The target is ferredoxin oxidoreductase 1 subunit ForD from Aquifex aeolicus: MYYVAQVIKDECSKYNCKQCTLFCPEPNTLMYTDEGHHAYVNTLRCKGCALCVYVCSELLKRDSIEMVYAENRDVAGVR

The starting design is a 79-residue minibinder: SDLEDLVERFIDALAKEGGEMSEEAREGFRDVGKEMKEENGSAEDMSEEARERFRRKMKKVMRKNMPEELRRRFPYFFN

Backbone model:
Amino acid sequence: MYYVAQVIKDECSKYNCKQCTLFCPEPNTLMYTDEGHHAYVNTLRCKGCALCVYVCSELLKRDSIEMVYAENRDVAGVR
Amino acid sequence: SDLEDLVERFIDALAKEGGEMSEEAREGFRDVGKEMKEENGSAEDMSEEARERFRRKMKKVMRKNMPEELRRRFPYFFN
């Protein structure tokens, strides 16, 4: 059972915002694509600290990232 | 600046979530924000290398100054 962040693409892309990536403590884990204008998570590297959810929801009130439980690590880092 | 403002909101939100934060911790976070603003101007203008430096500096302050009760506030699991 894995606890990882997952970006909500349609919500995240509304804001053209990269600020969550500043607060992820794991390198190359919470990333941003300019093509789709949204963040995404490398779930293989995510440690489940939930700081990105806190930044996006509590600090920025944008509610574009959530924590999910997955049976294995091939869960998508964006939905 | 947007970097200093973002860091200040982060500090305030952590304090409101019931964690006592020492003046050393607050100054540590503020120093990171000020340094990165002086180097880069704004969060939008930060290179990926600068973003990585910001993440490393913030992580260092958190590890050095975050007591166990704040770590419990951001748990690996929902509880």

The site on the target includes two helical stretches, one carrying Gln19, Leu22 and Phe23, the other Leu51, Tyr54, Val55, Glu58 and Leu59. Target loops add Lys18, Pro25, Lys47 and Cys49. None of these binders has been made or assayed, so all structures and outcomes are predictions. Substitutions are always in the binder, and each variant is built from the best design so far.

Problem. Binder Arg55, in helix 3, hydrogen-bonds to the backbone of target Thr21 and rests on Leu22. Binder Phe78, in a loop, has no stable target contact. Does R55F+F78I sacrifice binding strength?

Solution. No, predicted strength improves slightly, and both substitutions are kept. Phe55 lies against target Phe23, Pro25 and Leu51, while Ile78 stays out of the interface. Nonpolar contact may compensate for the lost hydrogen bond, though neither substitution is tested alone.

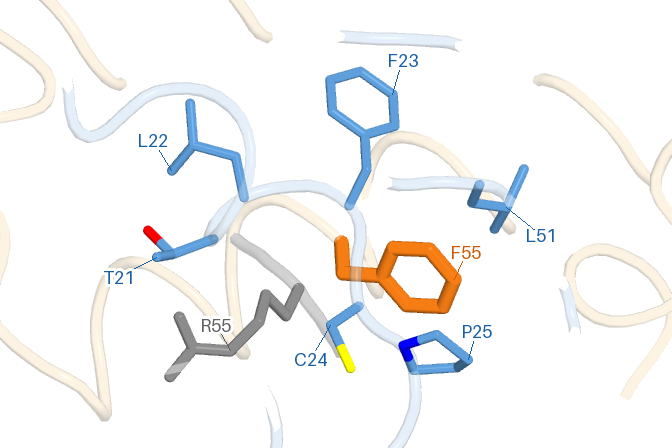
R55F is shown with the old side chain in gray, the new one in orange, and target residues including Phe23, Pro25 and Leu51 in blue. Here and below, any dashes link polar atoms that lie close in one sampled model; the text counts only contacts that most of the models share.

Problem. In a binder loop, Ala43 grazes target Lys18, Gln19 and Leu22, and Asp45 has no lasting partner. Binder Phe55 has the contacts just described. Does the A43L+D45E+F55R variant bind less or more avidly than the best design so far?

Solution. More avidly, by prediction, and all three substitutions carry forward. Leu43 reaches target Gln19, and Arg55 recovers its original contacts. The pose shifts, bringing binder Phe10 onto target Val55 and letting binder Ala13 and Glu17 hydrogen-bond to target Tyr54. A better-seated helix 1 may explain the gain, so this does not establish that arginine beats phenylalanine.

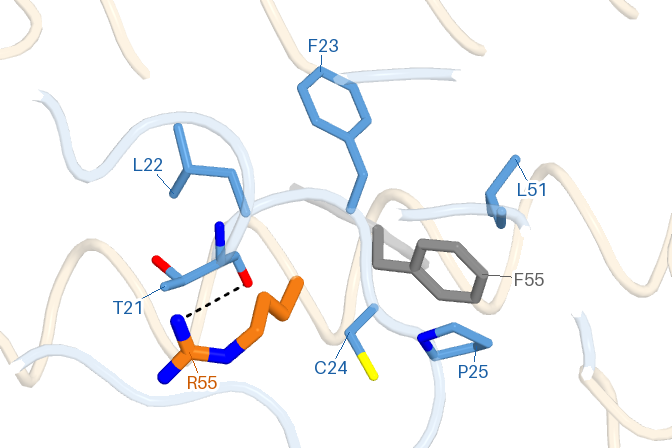
F55R is shown among target Thr21, Leu22, Phe23, Pro25 and Leu51.

Problem. Binder Leu6, in helix 1, sits against target Gln19 and Phe23. Binder Glu48, in helix 3, makes no consistent contact. Does the L6R+E48D variant retain less affinity than the best design so far?

Solution. Yes, it is predicted to retain far less, and is dropped. No reliable binding arrangement emerges. A charge in place of leucine plausibly suits the ring of target Phe23 poorly, although Asp48 may contribute.

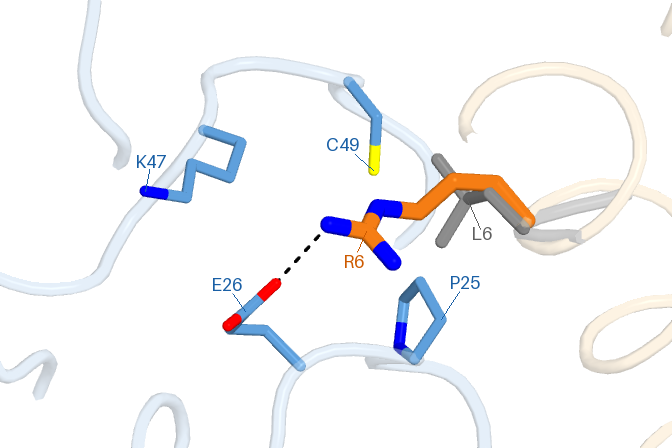
L6R is shown with target Pro25, Glu26, Lys47 and Cys49, the old binder overlaid on the new pose.

Problem. Binder Phe10, in helix 1, touches target Phe23, Val55 and Leu59. Binder Tyr76, in the last loop, only brushes target Lys47 and Cys49. Is this a worse binder after F10L+Y76Q?

Solution. Yes, it is expected to bind far worse and is discarded. Its placement on the target is uncertain. Leucine may be too small to span the surface that phenylalanine covers, but the loss of the Tyr76 ring could also matter.

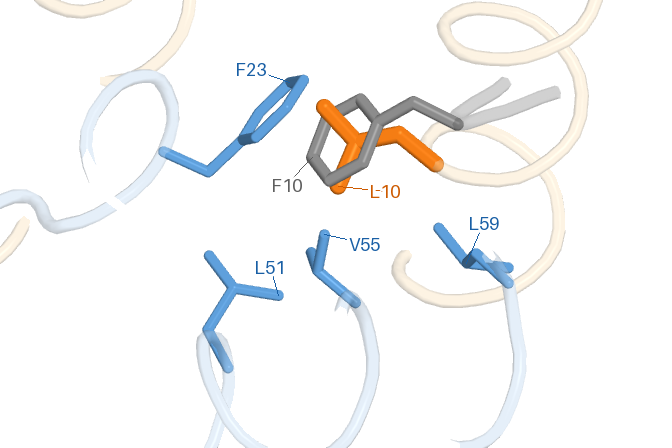
F10L is shown beside target Phe23, Leu51, Val55 and Leu59.

Problem. Among the binder's loop residues, Leu43 meets target Gln19, Tyr76 skims target Lys47 and Cys49, and Phe77 covers target Pro25, Cys49 and Leu51. Does L43Q+Y76E+F77I sacrifice binding strength?

Solution. Yes, a great deal of predicted strength is sacrificed, and the variant is set aside. Without a dependable pose, new contacts cannot be assigned. Removing two neighboring rings may weaken the last loop's hold on a largely nonpolar patch.

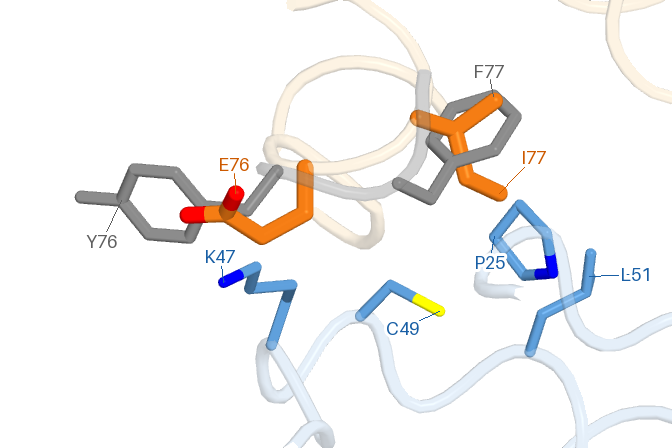
F77I and Y76E are shown with target Pro25, Lys47, Cys49 and Leu51.

Problem. Binder Arg55 engages target Thr21 and Leu22, while binder Tyr76 lightly touches target Lys47 and Cys49. Can you tell whether the R55L+Y76D variant binds less or more avidly than the best design so far?

Solution. About equally avidly in the prediction, so it is not adopted. The pose is different, however: Leu55 lies among target Gln19, Phe23, Val55, Leu59 and Leu60, and Asp76 meets target Leu22. Leucine seems to find another hydrophobic niche, so the tie says little about what the previous pose tolerates.

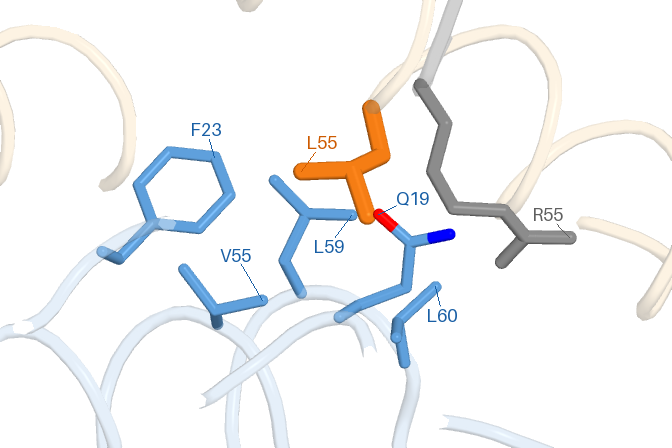
R55L is shown with target Gln19, Phe23, Val55, Leu59 and Leu60, the old binder overlaid on the new pose.

Problem. Binder Leu43 leans on target Gln19, and binder Phe54, in helix 3, spans target Leu22 and Phe23. Does the L43S+F54V variant retain less affinity?

Solution. Yes, it retains less computed affinity and is not kept. Ser43 adds a hydrogen bond to target Gln19, but Val54 reaches only Leu22, and the hydrogen bonds to target Tyr54 disappear. The new polar contact probably cannot repay these losses, including the ring contact with target Phe23.

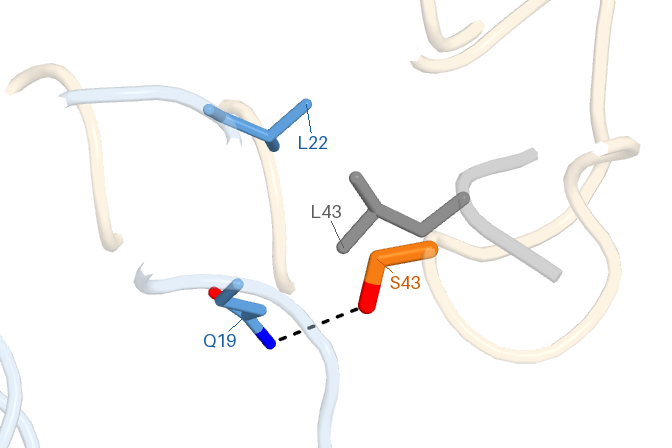
L43S is shown next to target Gln19 and Leu22.

Problem. Binder Leu6 contacts target Gln19 and Phe23, and binder Ala13 sits on target Tyr54 with a backbone hydrogen bond. Binder Glu35, in helix 2, has no regular target partner. Is this a worse binder after L6A+A13V+E35T?

Solution. Yes, modelled binding is far worse, with no trustworthy pose, and the variant is dropped. Alanine removes much of the nonpolar surface at position 6. Valine and threonine, which branch close to the backbone, may also unsettle their helices.

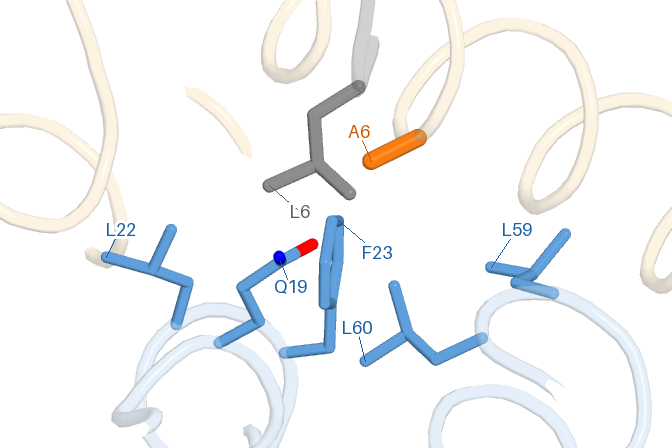
L6A is shown with target Gln19, Leu22, Phe23, Leu59 and Leu60.

Problem. Binder Leu6 rests on target Gln19 and Phe23. Binder Glu17, in helix 1, hydrogen-bonds to target Tyr54, and binder Lys59, in helix 3, to the backbone of target Pro25. Does L6A+E17S+K59V sacrifice binding strength?

Solution. Yes, predicted strength falls, and nothing carries forward. The pose is again unresolved. Every variant that replaces Leu6 loses ground, which suggests that its packing matters, although two side-chain hydrogen bonds are also at stake here.

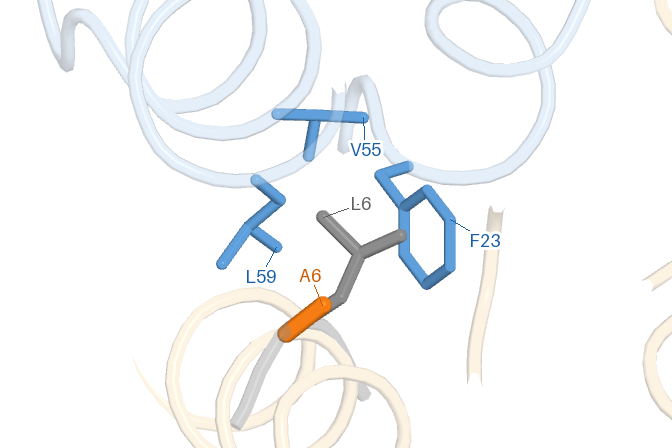
L6A is shown with target Phe23, Val55 and Leu59, the old binder overlaid on the new pose.

Problem. Binder Leu43 touches target Gln19, binder Glu48 has no persistent contact, and binder Arg55 holds target Thr21 and Leu22. Does the L43Q+E48D+R55W variant bind less or more avidly than the best design so far?

Solution. Far less avidly, according to the prediction, so it is discarded. The binder cannot be placed with confidence. Tryptophan may be too bulky, but L43Q and E48D each appear in an earlier large loss, leaving the cause open.

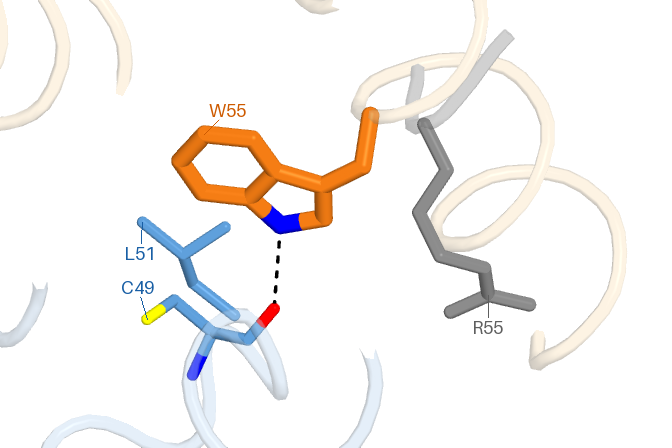
R55W is shown with target Cys49 and Leu51, the old binder overlaid on the new pose.

Problem. Binder Ala13 meets target Tyr54, and binder Lys59 meets target Pro25. Binder Arg51, in helix 3, lies on target Lys18 and Leu22, hydrogen-bonding to the lysine's backbone despite their like charges. Does the A13W+R51L+K59Y variant retain less affinity?

Solution. Yes, it is predicted to retain less and is set aside. Trp13 reaches target Leu51 and Tyr54, binder Leu51 keeps the packing without the hydrogen bond, and Tyr59 hardly reaches target Pro25. The pose shifts, and binder Phe10 loses target Val55 and Leu59. That disruption may outweigh any relief of charge repulsion.

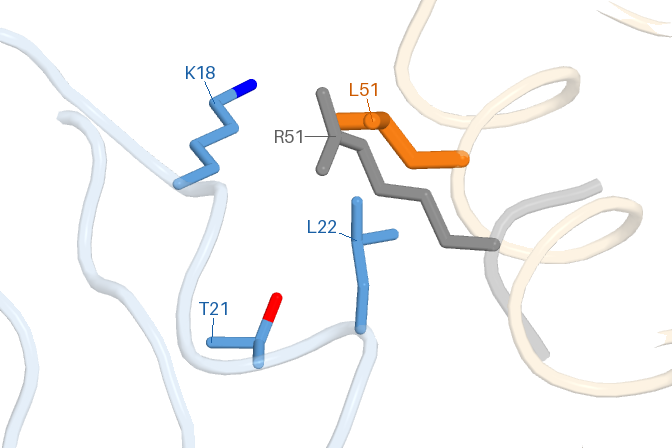
R51L is shown beside target Lys18, Thr21 and Leu22.

Problem. Binder Gly28, in helix 2, makes no stable contact, and binder Met58, in helix 3, touches target Phe23. Binder Phe74, in the last loop, covers target Ala50, Leu51 and Tyr54. Is this a worse binder after G28A+M58F+F74Y?

Solution. Yes, predicted binding is slightly worse, and the variant is not kept. Ala28 remains uninvolved, Phe58 still meets target Phe23, and Tyr74 keeps only target Tyr54. Its added hydroxyl may be unwelcome beside nonpolar target Ala50 and Leu51, though helix 1 also loses hydrogen bonds.

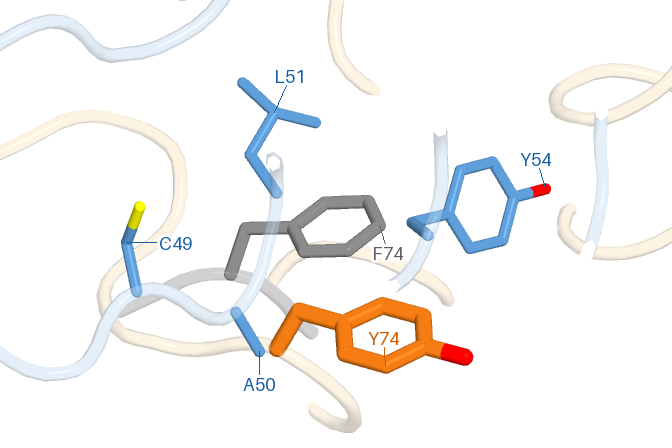
F74Y is shown with target Cys49, Ala50, Leu51 and Tyr54.

Problem. Binder Ala13 and Glu17 both touch and hydrogen-bond to target Tyr54, while binder Leu43 rests on target Gln19. Does A13L+E17R+L43A sacrifice binding strength?

Solution. No, predicted strength improves, and this becomes the best design so far. Leu13 spreads across target Tyr54, Val55 and Glu58, while Ala43 makes only glancing contact. Arg17 lies on target Tyr54 and, along with binder Lys16, forms a salt bridge to target Glu58. Binder Glu48 now pairs with target Lys18, and binder Glu44 hydrogen-bonds to target Gln19. Broader packing and complementary charges could both contribute.

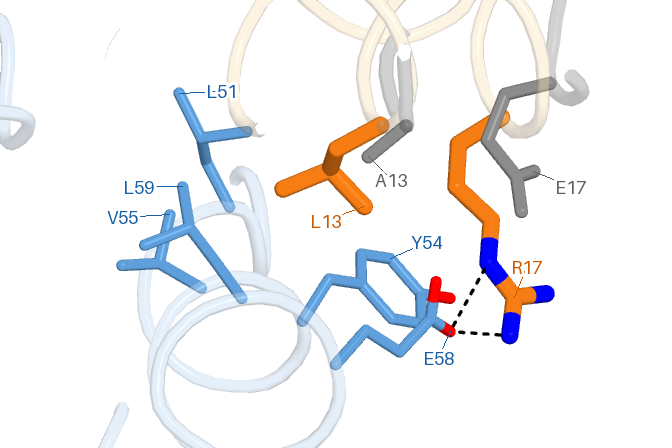
A13L and E17R are shown with target Tyr54, Val55, Glu58 and Leu59.

Problem. Binder Arg17 engages target Tyr54 and Glu58, binder Arg51 lies along target Lys18 and Leu22, and binder Lys59 now just grazes target Pro25. Can you tell whether the R17I+R51D+K59Y variant binds less or more avidly than the best design so far?

Solution. Less avidly, as modelled, and it is dropped. Ile17 keeps only target Tyr54 and Asp51 only target Leu22, while Tyr59 hydrogen-bonds to the backbone of target Phe23 and Cys24. Asp51 forms no salt bridge with target Lys18, and binder Glu48 loses its own. Reach may matter more than charge at binder position 51.

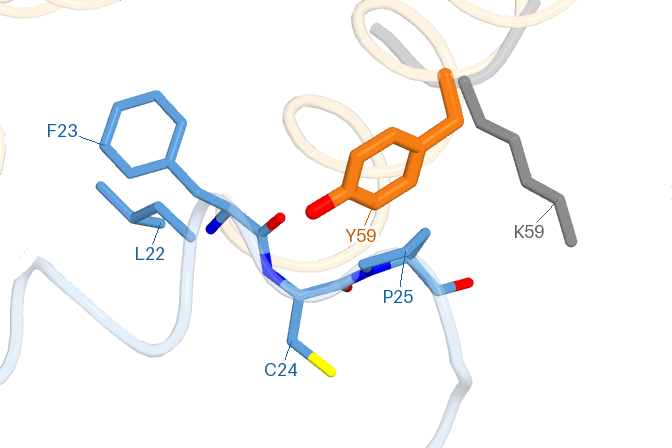
K59Y is shown with target Leu22, Phe23, Cys24 and Pro25.

Problem. Binder Arg55 bonds to the backbone of target Thr21 and touches Leu22, and binder Tyr76 now rests on target Lys47. Does the R55Y+Y76R variant retain less affinity?

Solution. Yes, it retains far less predicted affinity and is discarded. Tyr55 moves to target Cys24, Pro25 and Pro27, bonding to the Pro25 backbone, and Arg76 bonds to the backbone of target Lys47. Binder Glu48 loses its salt bridge. Arginine beside lysine may be unfavorable, but the contacts do not explain so large a drop.

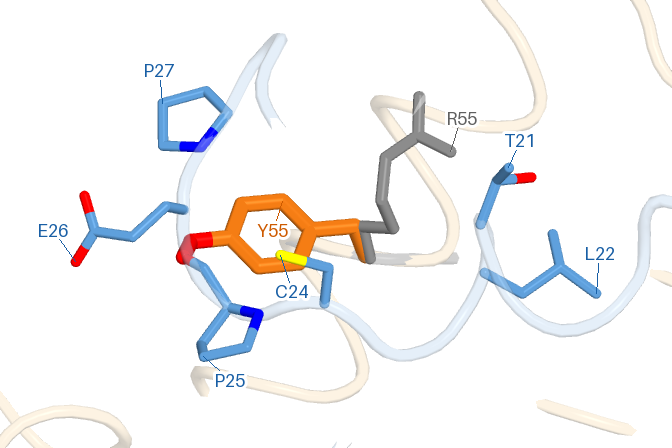
R55Y is shown among target Thr21, Leu22, Cys24, Pro25 and Pro27.

Problem. Binder Arg17 contacts target Tyr54 and Glu58, and binder Tyr76 contacts target Lys47. Binder Glu69, in helix 4, has no lasting partner. Is this a worse binder after R17S+E69D+Y76F?

Solution. No, it is expected to bind about the same, and the best design so far stands. Ser17 and Asp69 make no stable contact, while Phe76 stays on target Lys47. Unless the changes offset one another, both the Arg17 salt bridge and the Tyr76 hydroxyl appear dispensable.

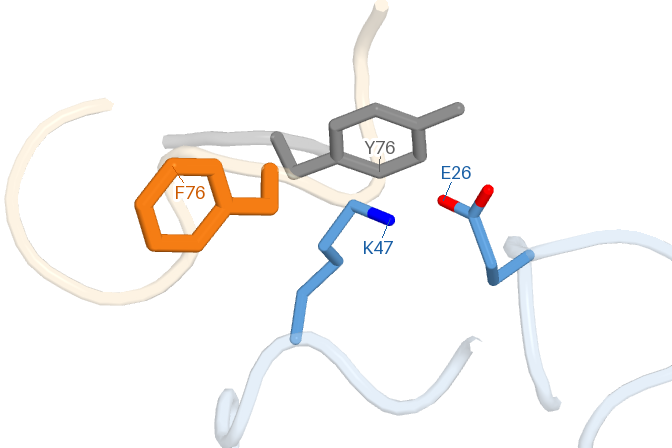
Y76F is shown beside target Glu26 and Lys47.

The best design overall comes from the A13L+E17R+L43A variant: SDLEDLVERFIDLLAKRGGEMSEEAREGFRDVGKEMKEENGSAEEMSEEARERFRRKMKKVMRKNMPEELRRRFPYFIN

With binder positions 43 and 55 back at their original residues, it differs from the start by A13L+E17R+D45E+F78I. It is predicted to bind far better than the start, with moderate confidence in the modelled interface.

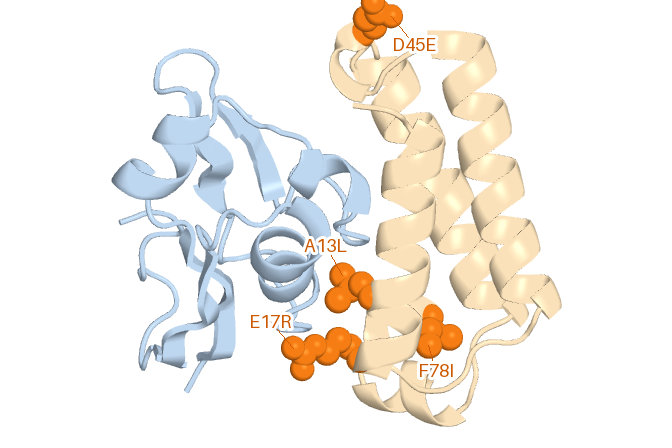
The final complex is shown with the target in pale blue, the binder in pale orange, and side chains that differ from the start as orange spheres.

The predictions favor a binder that covers the target's nonpolar surface with substantial hydrophobic side chains. Binder Phe10, Phe54 and Met58 gather around target Phe23, binder Leu13 covers target Tyr54 and Val55, and binder Phe74 and Phe77 meet target Leu51. Around this core, they favor long side chains such as arginine at binder positions 51 and 55, an acid near target Lys18, and positive charge near target Glu58, though binder position 17 need not supply it. Either tyrosine or phenylalanine suits binder position 76.

They disfavor shrinking or charging binder Leu6, trading the rings at binder positions 10, 54 and 77 for smaller side chains, and gaining hydrogen bonds at the expense of existing packing. Because every variant combines substitutions, each of these preferences remains an inference.